# Nanobody design against an ArsR family transcriptional regulator

The target is an ArsR family transcriptional regulator from Verrucomicrobiota.

Target sequence: MRRAESSENLTEQDLVHVYECFCDLSRLRILNLLMASPLCVCHLEQIIGPPQAKISRHLAYLKSHRMVTTQRYQNWSIYRIEARHSDLMQMQLKCLQDCTNELKVFKSDLALLKGMKADVGWIAKFVDGKPFKVPAKGGCS

Starting nanobody, numbered sequentially along the chain: QVQLVESGGALVQPGGSLRLSCAASGFFISLYTSRWYRQAPGKEREWVAGMTAQLNEKSYEDSVKGRFTISRDDARNTVYLQMNSLKPEDTAVYYCNVGDGGEYWGQGTQVTVSS

Folding the sequences together gives this model.
Amino acid sequence: MRRAESSENLTEQDLVHVYECFCDLSRLRILNLLMASPLCVCHLEQIIGPPQAKISRHLAYLKSHRMVTTQRYQNWSIYRIEARHSDLMQMQLKCLQDCTNELKVFKSDLALLKGMKADVGWIAKFVDGKPFKVPAKGGCS
Amino acid sequence: QVQLVESGGALVQPGGSLRLSCAASGFFISLYTSRWYRQAPGKEREWVAGMTAQLNEKSYEDSVKGRFTISRDDARNTVYLQMNSLKPEDTAVYYCNVGDGGEYWGQGTQVTVSS
């Protein structure tokens, strides 16, 4: 069972790593957005702001700590919240989700994401290899 | 441990309604995209409905639009599929799927629409 694997791997250092992931406003904004929808780097850049290289570095950091994962489709790199991680991680992400609804920058980020629905709505349907609308060539626009 | 348990599948006459439930334990459904799939005998599993986390954006397969509604109760950690105006073509095993990458599946609940 998945829980048994998670229990065996939990350490005090794992908790430290979770909080290290949270100790940057850009990473909190990225996590908040990815909790709302899987996204590509360009969508994150459109909302959070340039430079894209900084967004990519934060995503790489989050990925190395298994907070997020990526899936390649054609010329799209789609990032999403890792679901196959420890109970500890899920508890911390839930706490973050509950807190961000009250804070200005996170509310503004989600409002911008909602306005991008035409550009990103297909991504949530794409997961599982069954796109409901074939992704257009050309990637993020 | 992670578990998804579907319920509410039944035999119903055409034009009837059913509400399917998918109770989750071991993780928070509010963090992830929720979906319903179905599989009729001899057919491939097909996507029916989906709902994103946080923004609650809902989407449906064309054949069920206007008849089916996906919803979520985060406090009960449960996903629902309200199915109205049921047709014999809706007969299938219905599966709950949760995770932005579709990581978790339930075991399914049988819906049969027959006169």
């Amino acid at each position: 069972m998945r829980r048994a694997e998670s229990s065996e791997n939990l350490t005090e250092q794992d908790l430290v790593h979770v909080y290290e992931c949270f100790c940057d406003l850009s990473r909190l904004r990225i996590l908040n957005l990815l909790m709302a929808s899987p996204l590509c780097v360009c969508h994150l850049e459109q909302i959070i702001g340039p430079p894209q290289a900084k967004i990519s570095r934060h995503l790489a950091y989050l990925k190395s700590h298994r907070m997020v994962t990526t899936q390649r489709y054609q010329n799209w790199s789609i990032y999403r919240i890792e679901a196959r991680h420890s109970d500890l991680m899920q508890m911390q992400l839930k706490c973050l989700q509950d807190c961000t609804n009250e804070l200005k920058v996170f509310k503004s980020d989600l409002a911008l994401l909602k306005g991008m629905k035409a550009d990103v709505g297909w991504i949530a349907k794409f997961v599982d290899g069954k796109p409901f609308k074939v992704p257009a060539k050309g990637g993020c626009s | 441990q992670v578990q998804l348990v579907e319920s509410g599948g039944a035999l119903v006459q055409p034009g009837g309604s059913l509400r399917l439930s998918c109770a989750a334990s071991g993780f928070f459904i509010s963090l992830y995209t929720s979906r319903w799939y179905r599989q009729a005998p001899g057919k491939e599993r097909e996507w029916v409905a989906g709902m994103t986390a946080q923004l609650n954006e809902k989407s449906y397969e064309d054949s069920v639009k206007g008849r089916f509604t996906i919803s979520r109760d985060d406090a009960r950690n449960t996903v629902y599929l309200q199915m109205n105006s049921l047709k014999p073509e809706d007969t299938a095993v219905y599966y709950c799927n949760v995770g932005d990458g579709g990581e978790y599946w339930g075991q399914g609940t049988q819906v049969t629409v027959s006169s």

All structures and binding changes described here are computational predictions, not experimental observations.

## Step 1: asparagine in place of Ser30, isoleucine in place of Leu31, glutamate in place of Asp100

Together, these substitutions are predicted to diminish binding sharply. In the starting nanobody, CDR1's Ser30 hydrogen-bonds to target Gln97, Leu31 rests against target Leu93 and Gln97, and CDR3's Asp100 lies against target Pro38 and Arg80. The variant has no reliable pose, so the cause is unclear. The starting design remains the current lead.

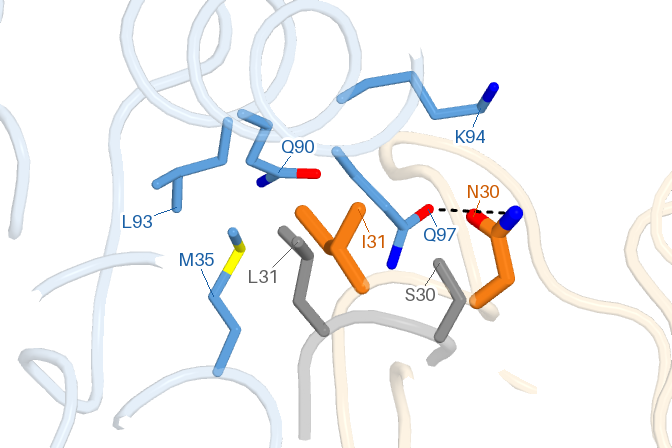
Isoleucine in place of Leu31 and asparagine in place of Ser30 near target Leu93 and Gln97, with old side chains gray, new ones orange and target residues blue. Throughout, dashed lines are the polar contacts of just the one model drawn; some don't hold up in repeat predictions, and the text doesn't count them.

## Step 2: asparagine in place of Asp100

This CDR3 substitution is predicted to boost binding, and it is carried forward. Aspartate touches target Pro38 and Arg80 without forming a salt bridge. Asparagine stays against Arg80 and adds a hydrogen bond to the backbone of target Leu34. Its amide can donate to a backbone carbonyl, which a charged carboxylate cannot, and this probably explains the gain.

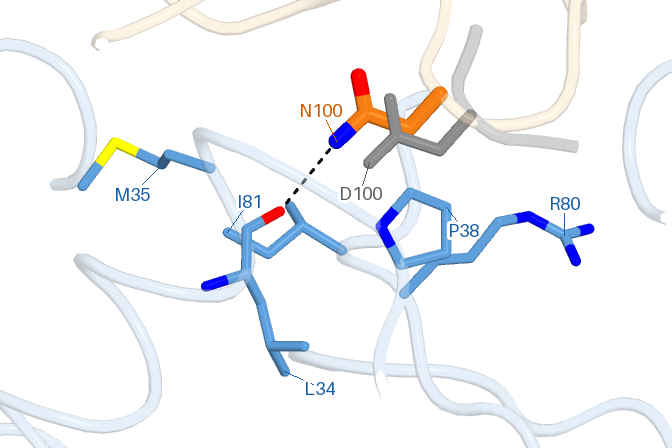
Asparagine in place of Asp100, with target Leu34, Pro38 and Arg80.

## Step 3: isoleucine in place of Tyr32, glycine in place of Arg35, tyrosine in place of Leu55

Binding is predicted to diminish greatly, and the set is dropped. In the current lead, CDR1's Tyr32 hydrogen-bonds to target Gln90, Arg35 forms a salt bridge with target Asp128, and CDR2's Leu55 nestles against target Ala36, Leu110, Leu113 and Lys114. Isoleucine and glycine cannot supply those polar side-chain interactions, but without a dependable pose no single substitution can be blamed.

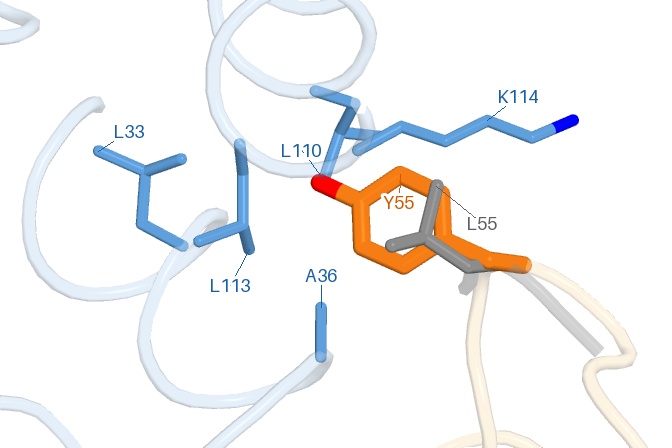
Tyrosine in place of Leu55, laid onto the earlier design's pose near target Ala36, Leu110, Leu113 and Lys114.

## Step 4: aspartate in place of Glu57

Shortening this CDR2 acid is predicted to leave binding essentially unchanged. Glutamate only grazes target Lys114 and Lys117, and aspartate grazes Lys114 alone. The charge is preserved and little contact seems to be at stake. Glu57 stays.

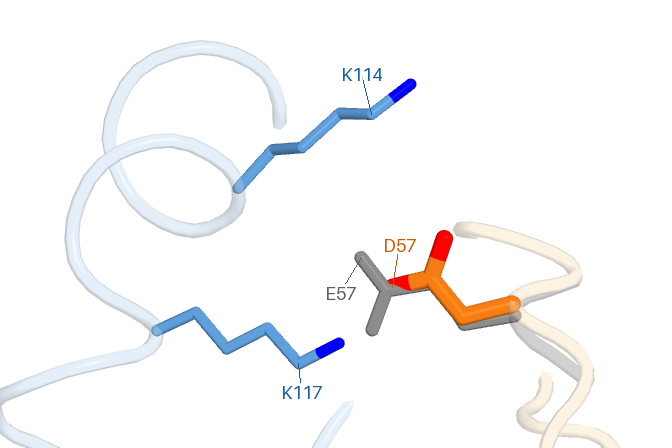
Aspartate in place of Glu57, with target Lys114 and Lys117.

## Step 5: isoleucine in place of Leu55

Swapping these isomers in CDR2 is predicted to boost binding, and Ile55 joins the current lead. Isoleucine keeps leucine's contacts with target Ala36 and Leu110 but loses those with Leu113 and Lys114, while the nanobody's Trp47 gains contact with target Asp128. Branching closer to the backbone may suit this nonpolar patch, although the contacts do not clearly explain the improvement.

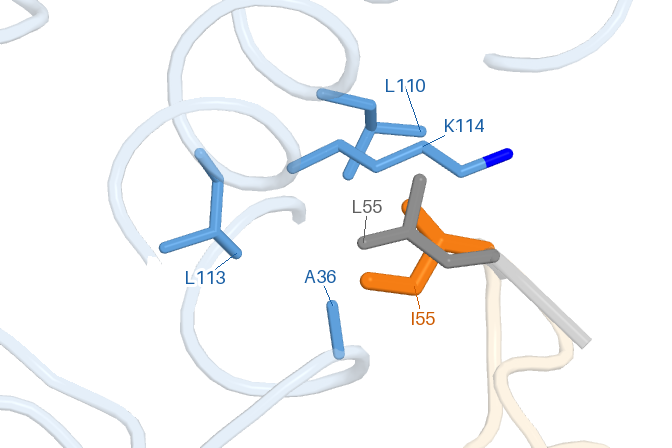
Isoleucine in place of Leu55, with target Ala36, Leu110, Leu113 and Lys114.

## Step 6: leucine in place of Gly101

Adding a side chain here in CDR3 is predicted to diminish binding, so glycine is retained. Glycine merely brushes target Arg80 and Val127, whereas leucine presses against Arg80 and Ala83. The nanobody shifts, and its framework residues Tyr37 and Trp47 lose their hold on target Asp128. The added bulk appears to cost more elsewhere than it gains locally.

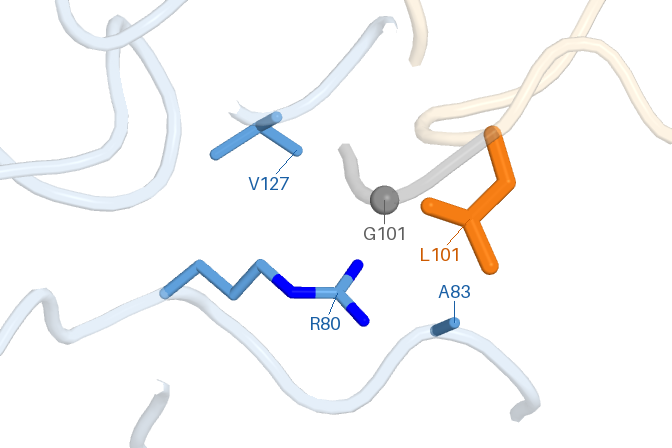
Leucine in place of Gly101, with target Arg80, Ala83 and Val127.

## Step 7: arginine in place of Glu103

This charge reversal in CDR3 is predicted to diminish binding severely and is discarded. Despite lying near the target's acidic Glu82, glutamate forms a salt bridge with target Arg80 and a hydrogen bond to the backbone of Ala83. Arginine loses both and only skims Ala83 and Arg84. A positive charge is probably unwelcome so near two target arginines.

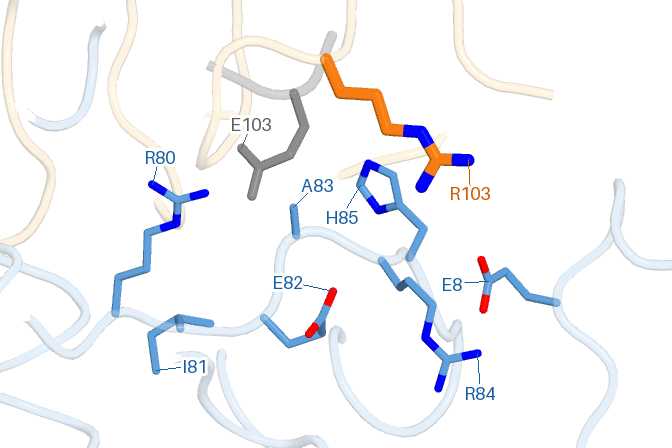
Arginine in place of Glu103, with target Arg80, Glu82, Ala83 and Arg84.

## Step 8: asparagine in place of Ser30

On its own, this CDR1 substitution is predicted to diminish binding, and serine stays. Ser30 hydrogen-bonds to target Gln97 through both backbone and side chain, while asparagine keeps only the backbone bond in this model. The small hydroxyl may fit beside Gln97 more readily than a longer amide.

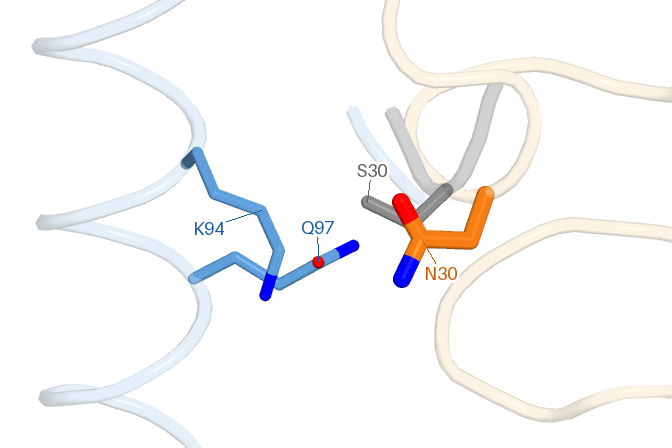
Asparagine in place of Ser30, with target Lys94 and Gln97.

## Step 9: phenylalanine in place of Gln54, glutamine in place of Glu57, tyrosine in place of Asn100

The trio is predicted to diminish binding substantially and is rejected. In CDR2, Phe54 keeps glutamine's packing but cannot make its hydrogen bonds to target Asn32 and Gln97, and Gln57 gives up a salt bridge that the current lead makes with target Lys117. Tyr100 loses asparagine's backbone partner, now target Ile81, and the pose moves. Any of these polar losses could contribute.

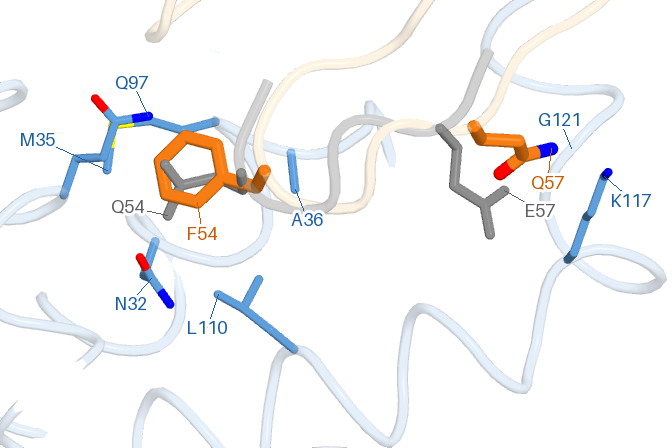
Phenylalanine in place of Gln54 and glutamine in place of Glu57, with target Asn32, Gln97 and Lys117.

## Step 10: glycine in place of Phe28, lysine in place of Arg35, leucine in place of Ile55

This combination is predicted to diminish binding steeply, so the current lead stands. Glycine removes a CDR1 ring that lies against target Gln90, Met91 and Lys94. Lysine alters the partner of target Asp128, and leucine undoes step 5. No trustworthy pose emerges to separate their effects.

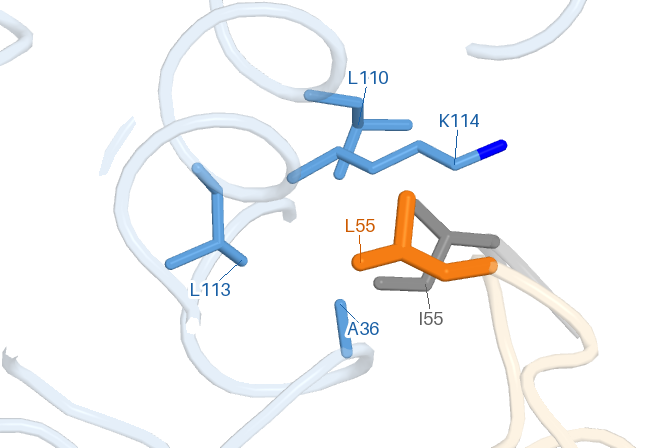
Leucine in place of Ile55, with target Ala36, Leu110, Leu113 and Lys114.

## Step 11: leucine in place of Phe27, leucine in place of Thr33, valine in place of Ser34

These CDR1 substitutions are predicted to boost binding, and all three are carried forward. Thr33 has no steady target contact, but Leu33 reaches target Pro38 and Ala124, a natural nonpolar match. Position 27 remains peripheral, and position 34 still lacks a steady contact.

The pose shifts, bringing the nanobody's Leu31 against target Met35 and giving its Ala53 a backbone-to-backbone hydrogen bond with target Ala36, while Arg35 loses its salt bridge to target Asp128. Leu33 is a plausible contributor, but the credit belongs to the set.

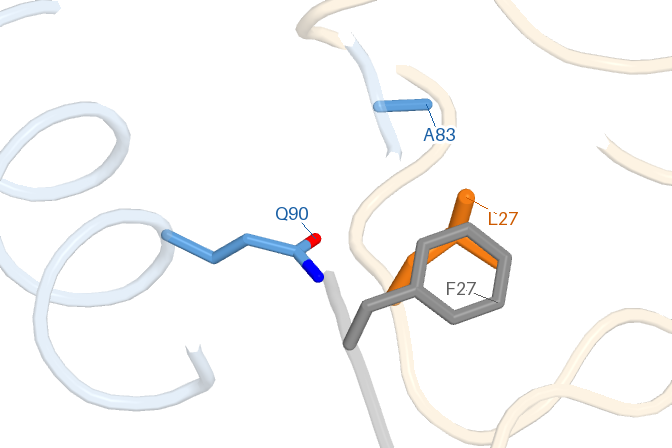
Leucine in place of Phe27, with target Ala83 and Gln90.

## Step 12: valine in place of Phe28, valine in place of Tyr32, threonine in place of Gly102

Binding is predicted to diminish markedly, and none is kept. Val28 preserves phenylalanine's contacts with target Gln90 and Lys94, but Val32 no longer reaches target Ala83. In CDR3, Thr102 loses glycine's faint contact with target Asp128 and Gly129, and Glu103 loses its hydrogen bond to Ala83. A looser grip around Ala83 may be responsible.

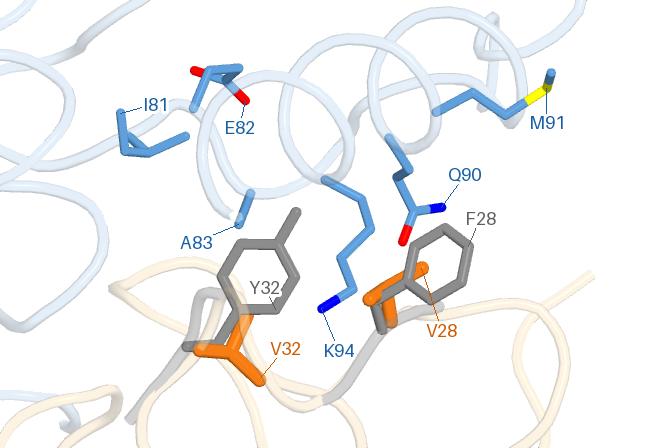
Valine in place of both Phe28 and Tyr32, with target Ala83, Gln90 and Lys94.

## Step 13: leucine in place of Phe28, arginine in place of Tyr32, aspartate in place of Gly102

This set is predicted to diminish binding heavily and is dropped. Leu28 maintains the old contacts, but Arg32 only brushes target Ala83, where tyrosine sat firmly. Asp102 brings a negative charge near target Glu82, and the nanobody's Glu103 lets go of Ala83. Repulsion and lost packing are both plausible causes.

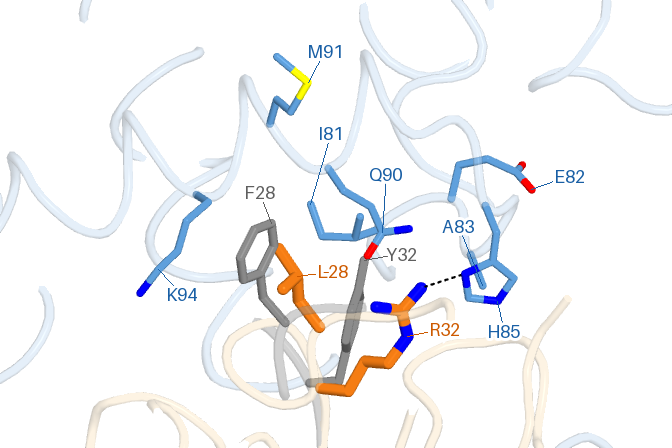
Leucine in place of Phe28 and arginine in place of Tyr32, with target Ala83, Gln90 and Lys94.

## Step 14: isoleucine in place of Ala53

Enlarging this CDR2 residue is predicted to diminish binding greatly, so alanine remains. Isoleucine touches target Met35 as well as Ala36, but alanine's backbone-to-backbone hydrogen bond with Ala36 disappears. The pose shifts, and the nanobody's Leu31 leaves target Met35 and Gln97. A small side chain probably lets the two backbones approach closely.

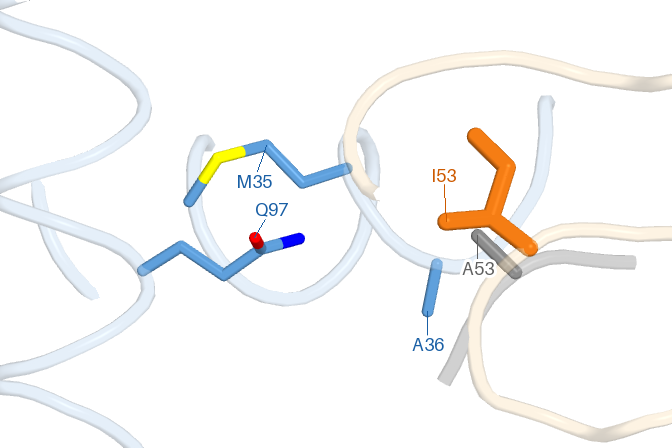
Isoleucine in place of Ala53, with target Met35, Ala36 and Gln97.

## Step 15: tryptophan in place of Leu31

A steep drop in binding is predicted for this CDR1 substitution, and it is rejected. Leucine fits against target Met35, Leu93 and Gln97. Tryptophan leaves Gln97 and spreads onto Ile81, Gln90 and Lys94. Meanwhile, the nanobody's Gln54, Asn100 and Glu103 lose hydrogen bonds to target Gln97, Ile81 and Ala83, respectively. The large ring seems to disturb the surrounding polar network.

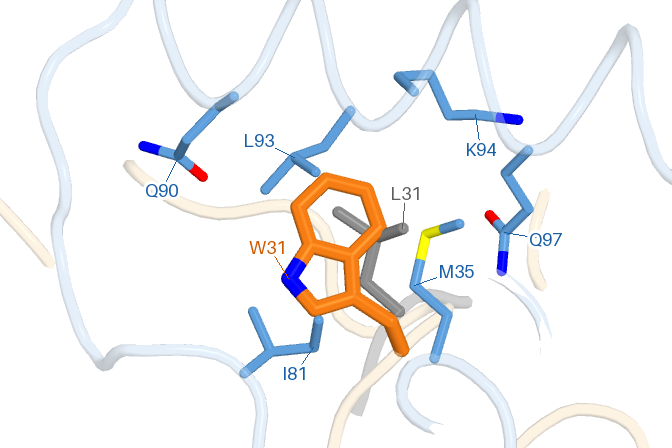
Tryptophan in place of Leu31, with target Met35, Ile81, Leu93 and Gln97.

## Step 16: asparagine in place of Ser30, tryptophan in place of Asn100, tyrosine in place of Glu103

Jointly, these are predicted to diminish binding sharply, leaving the current lead in place. Asn30 keeps both hydrogen bonds to target Gln97 this time, so the loss seen in step 8 depends on context. Trp100 trades a hydrogen bond with the backbone of target Ile81 for one with Met35. Tyr103 loses glutamate's hydrogen bonds to target Ala83 and Arg84, a possible cause that this variant cannot isolate.

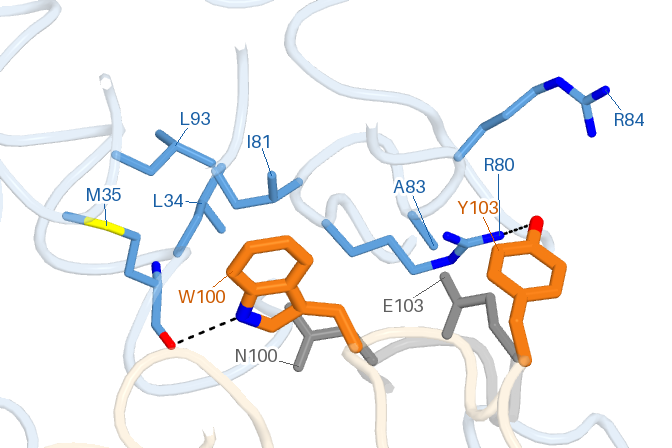
Tryptophan in place of Asn100 and tyrosine in place of Glu103, with target Met35, Ile81, Ala83 and Arg84.

## Step 17: isoleucine in place of Leu31, arginine in place of Tyr32, lysine in place of Gln54

The group is predicted to diminish binding severely and is set aside. Ile31 loses target Met35, and Arg32 exchanges packing on target Ala83 for a hydrogen bond to Gln90. Lys54 hydrogen-bonds to target Asn32, Thr100 and Asn101, but no longer to Gln97. The pose moves, breaking the backbone bond between the nanobody's Ala53 and target Ala36. The new bonds apparently fail to compensate.

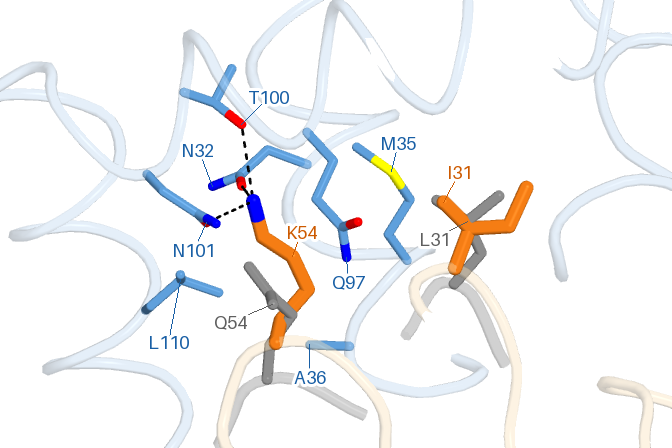
Lysine in place of Gln54 and isoleucine in place of Leu31, with target Asn32, Met35, Gln97 and Asn101.

## Step 18: tyrosine in place of Gly26, phenylalanine in place of Leu31, histidine in place of Leu33

Placing these rings in CDR1 is predicted to diminish binding greatly, and they are not kept. In the current lead, Gly26 just grazes target Asp87 and Gln90, while the two leucines cover nonpolar surface around target Met35 and Pro38. Crowding is conceivable, but the variant's pose is too uncertain to tell.

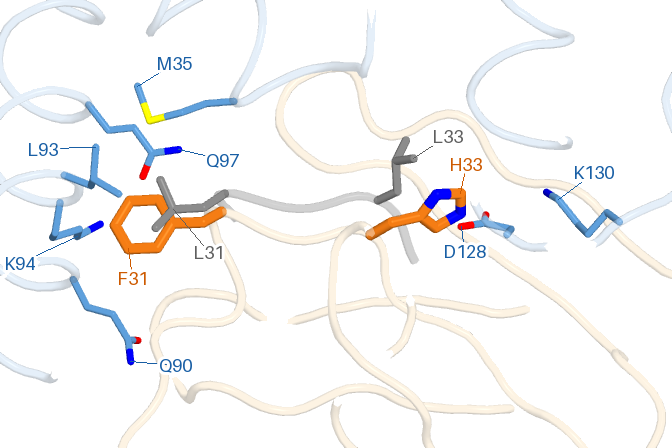
Phenylalanine in place of Leu31 and histidine in place of Leu33, with target Met35, Leu93, Gln97 and Asp128.

## The final design and what the target wants

The best design comes from step 11 and differs from the start at Leu27, Leu33, Val34, Ile55 and Asn100. Its interface is confidently modelled, and it is predicted to bind far better than the starting nanobody.

Final sequence: QVQLVESGGALVQPGGSLRLSCAASGLFISLYLVRWYRQAPGKEREWVAGMTAQINEKSYEDSVKGRFTISRDDARNTVYLQMNSLKPEDTAVYYCNVGNGGEYWGQGTQVTVSS

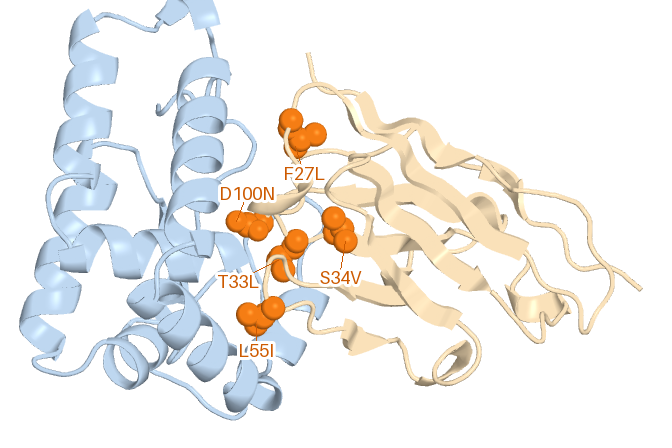
The final complex, with the target pale blue, the nanobody pale orange and side chains that differ from the start as orange spheres.

The predictions favor medium-sized aliphatic side chains on the target's nonpolar patches: Leu31 against target Met35 and Leu93, Ile55 against target Leu110, and Leu33, tested only with Leu27 and Val34, against target Pro38 and Ala124. The nanobody's Phe28 and Tyr32 cover target Gln90 and Ala83, though neither was varied alone.

They also favor well-placed hydrogen-bonding groups. The nanobody's Ser30 and Gln54 hold target Gln97, a neutral amide at position 100 reaches the target backbone, and Glu103 engages target Ala83 and Arg84. Position 57 accepts either acid.

Positions 53 and 101 are best kept small, since in the final model their backbones bond to target Ala36 and Gly129. The predictions argue against bulk there, tryptophan at 31, asparagine at 30 and arginine at 103. On this target, extra contact from a larger side chain repeatedly comes at the expense of existing hydrogen bonds.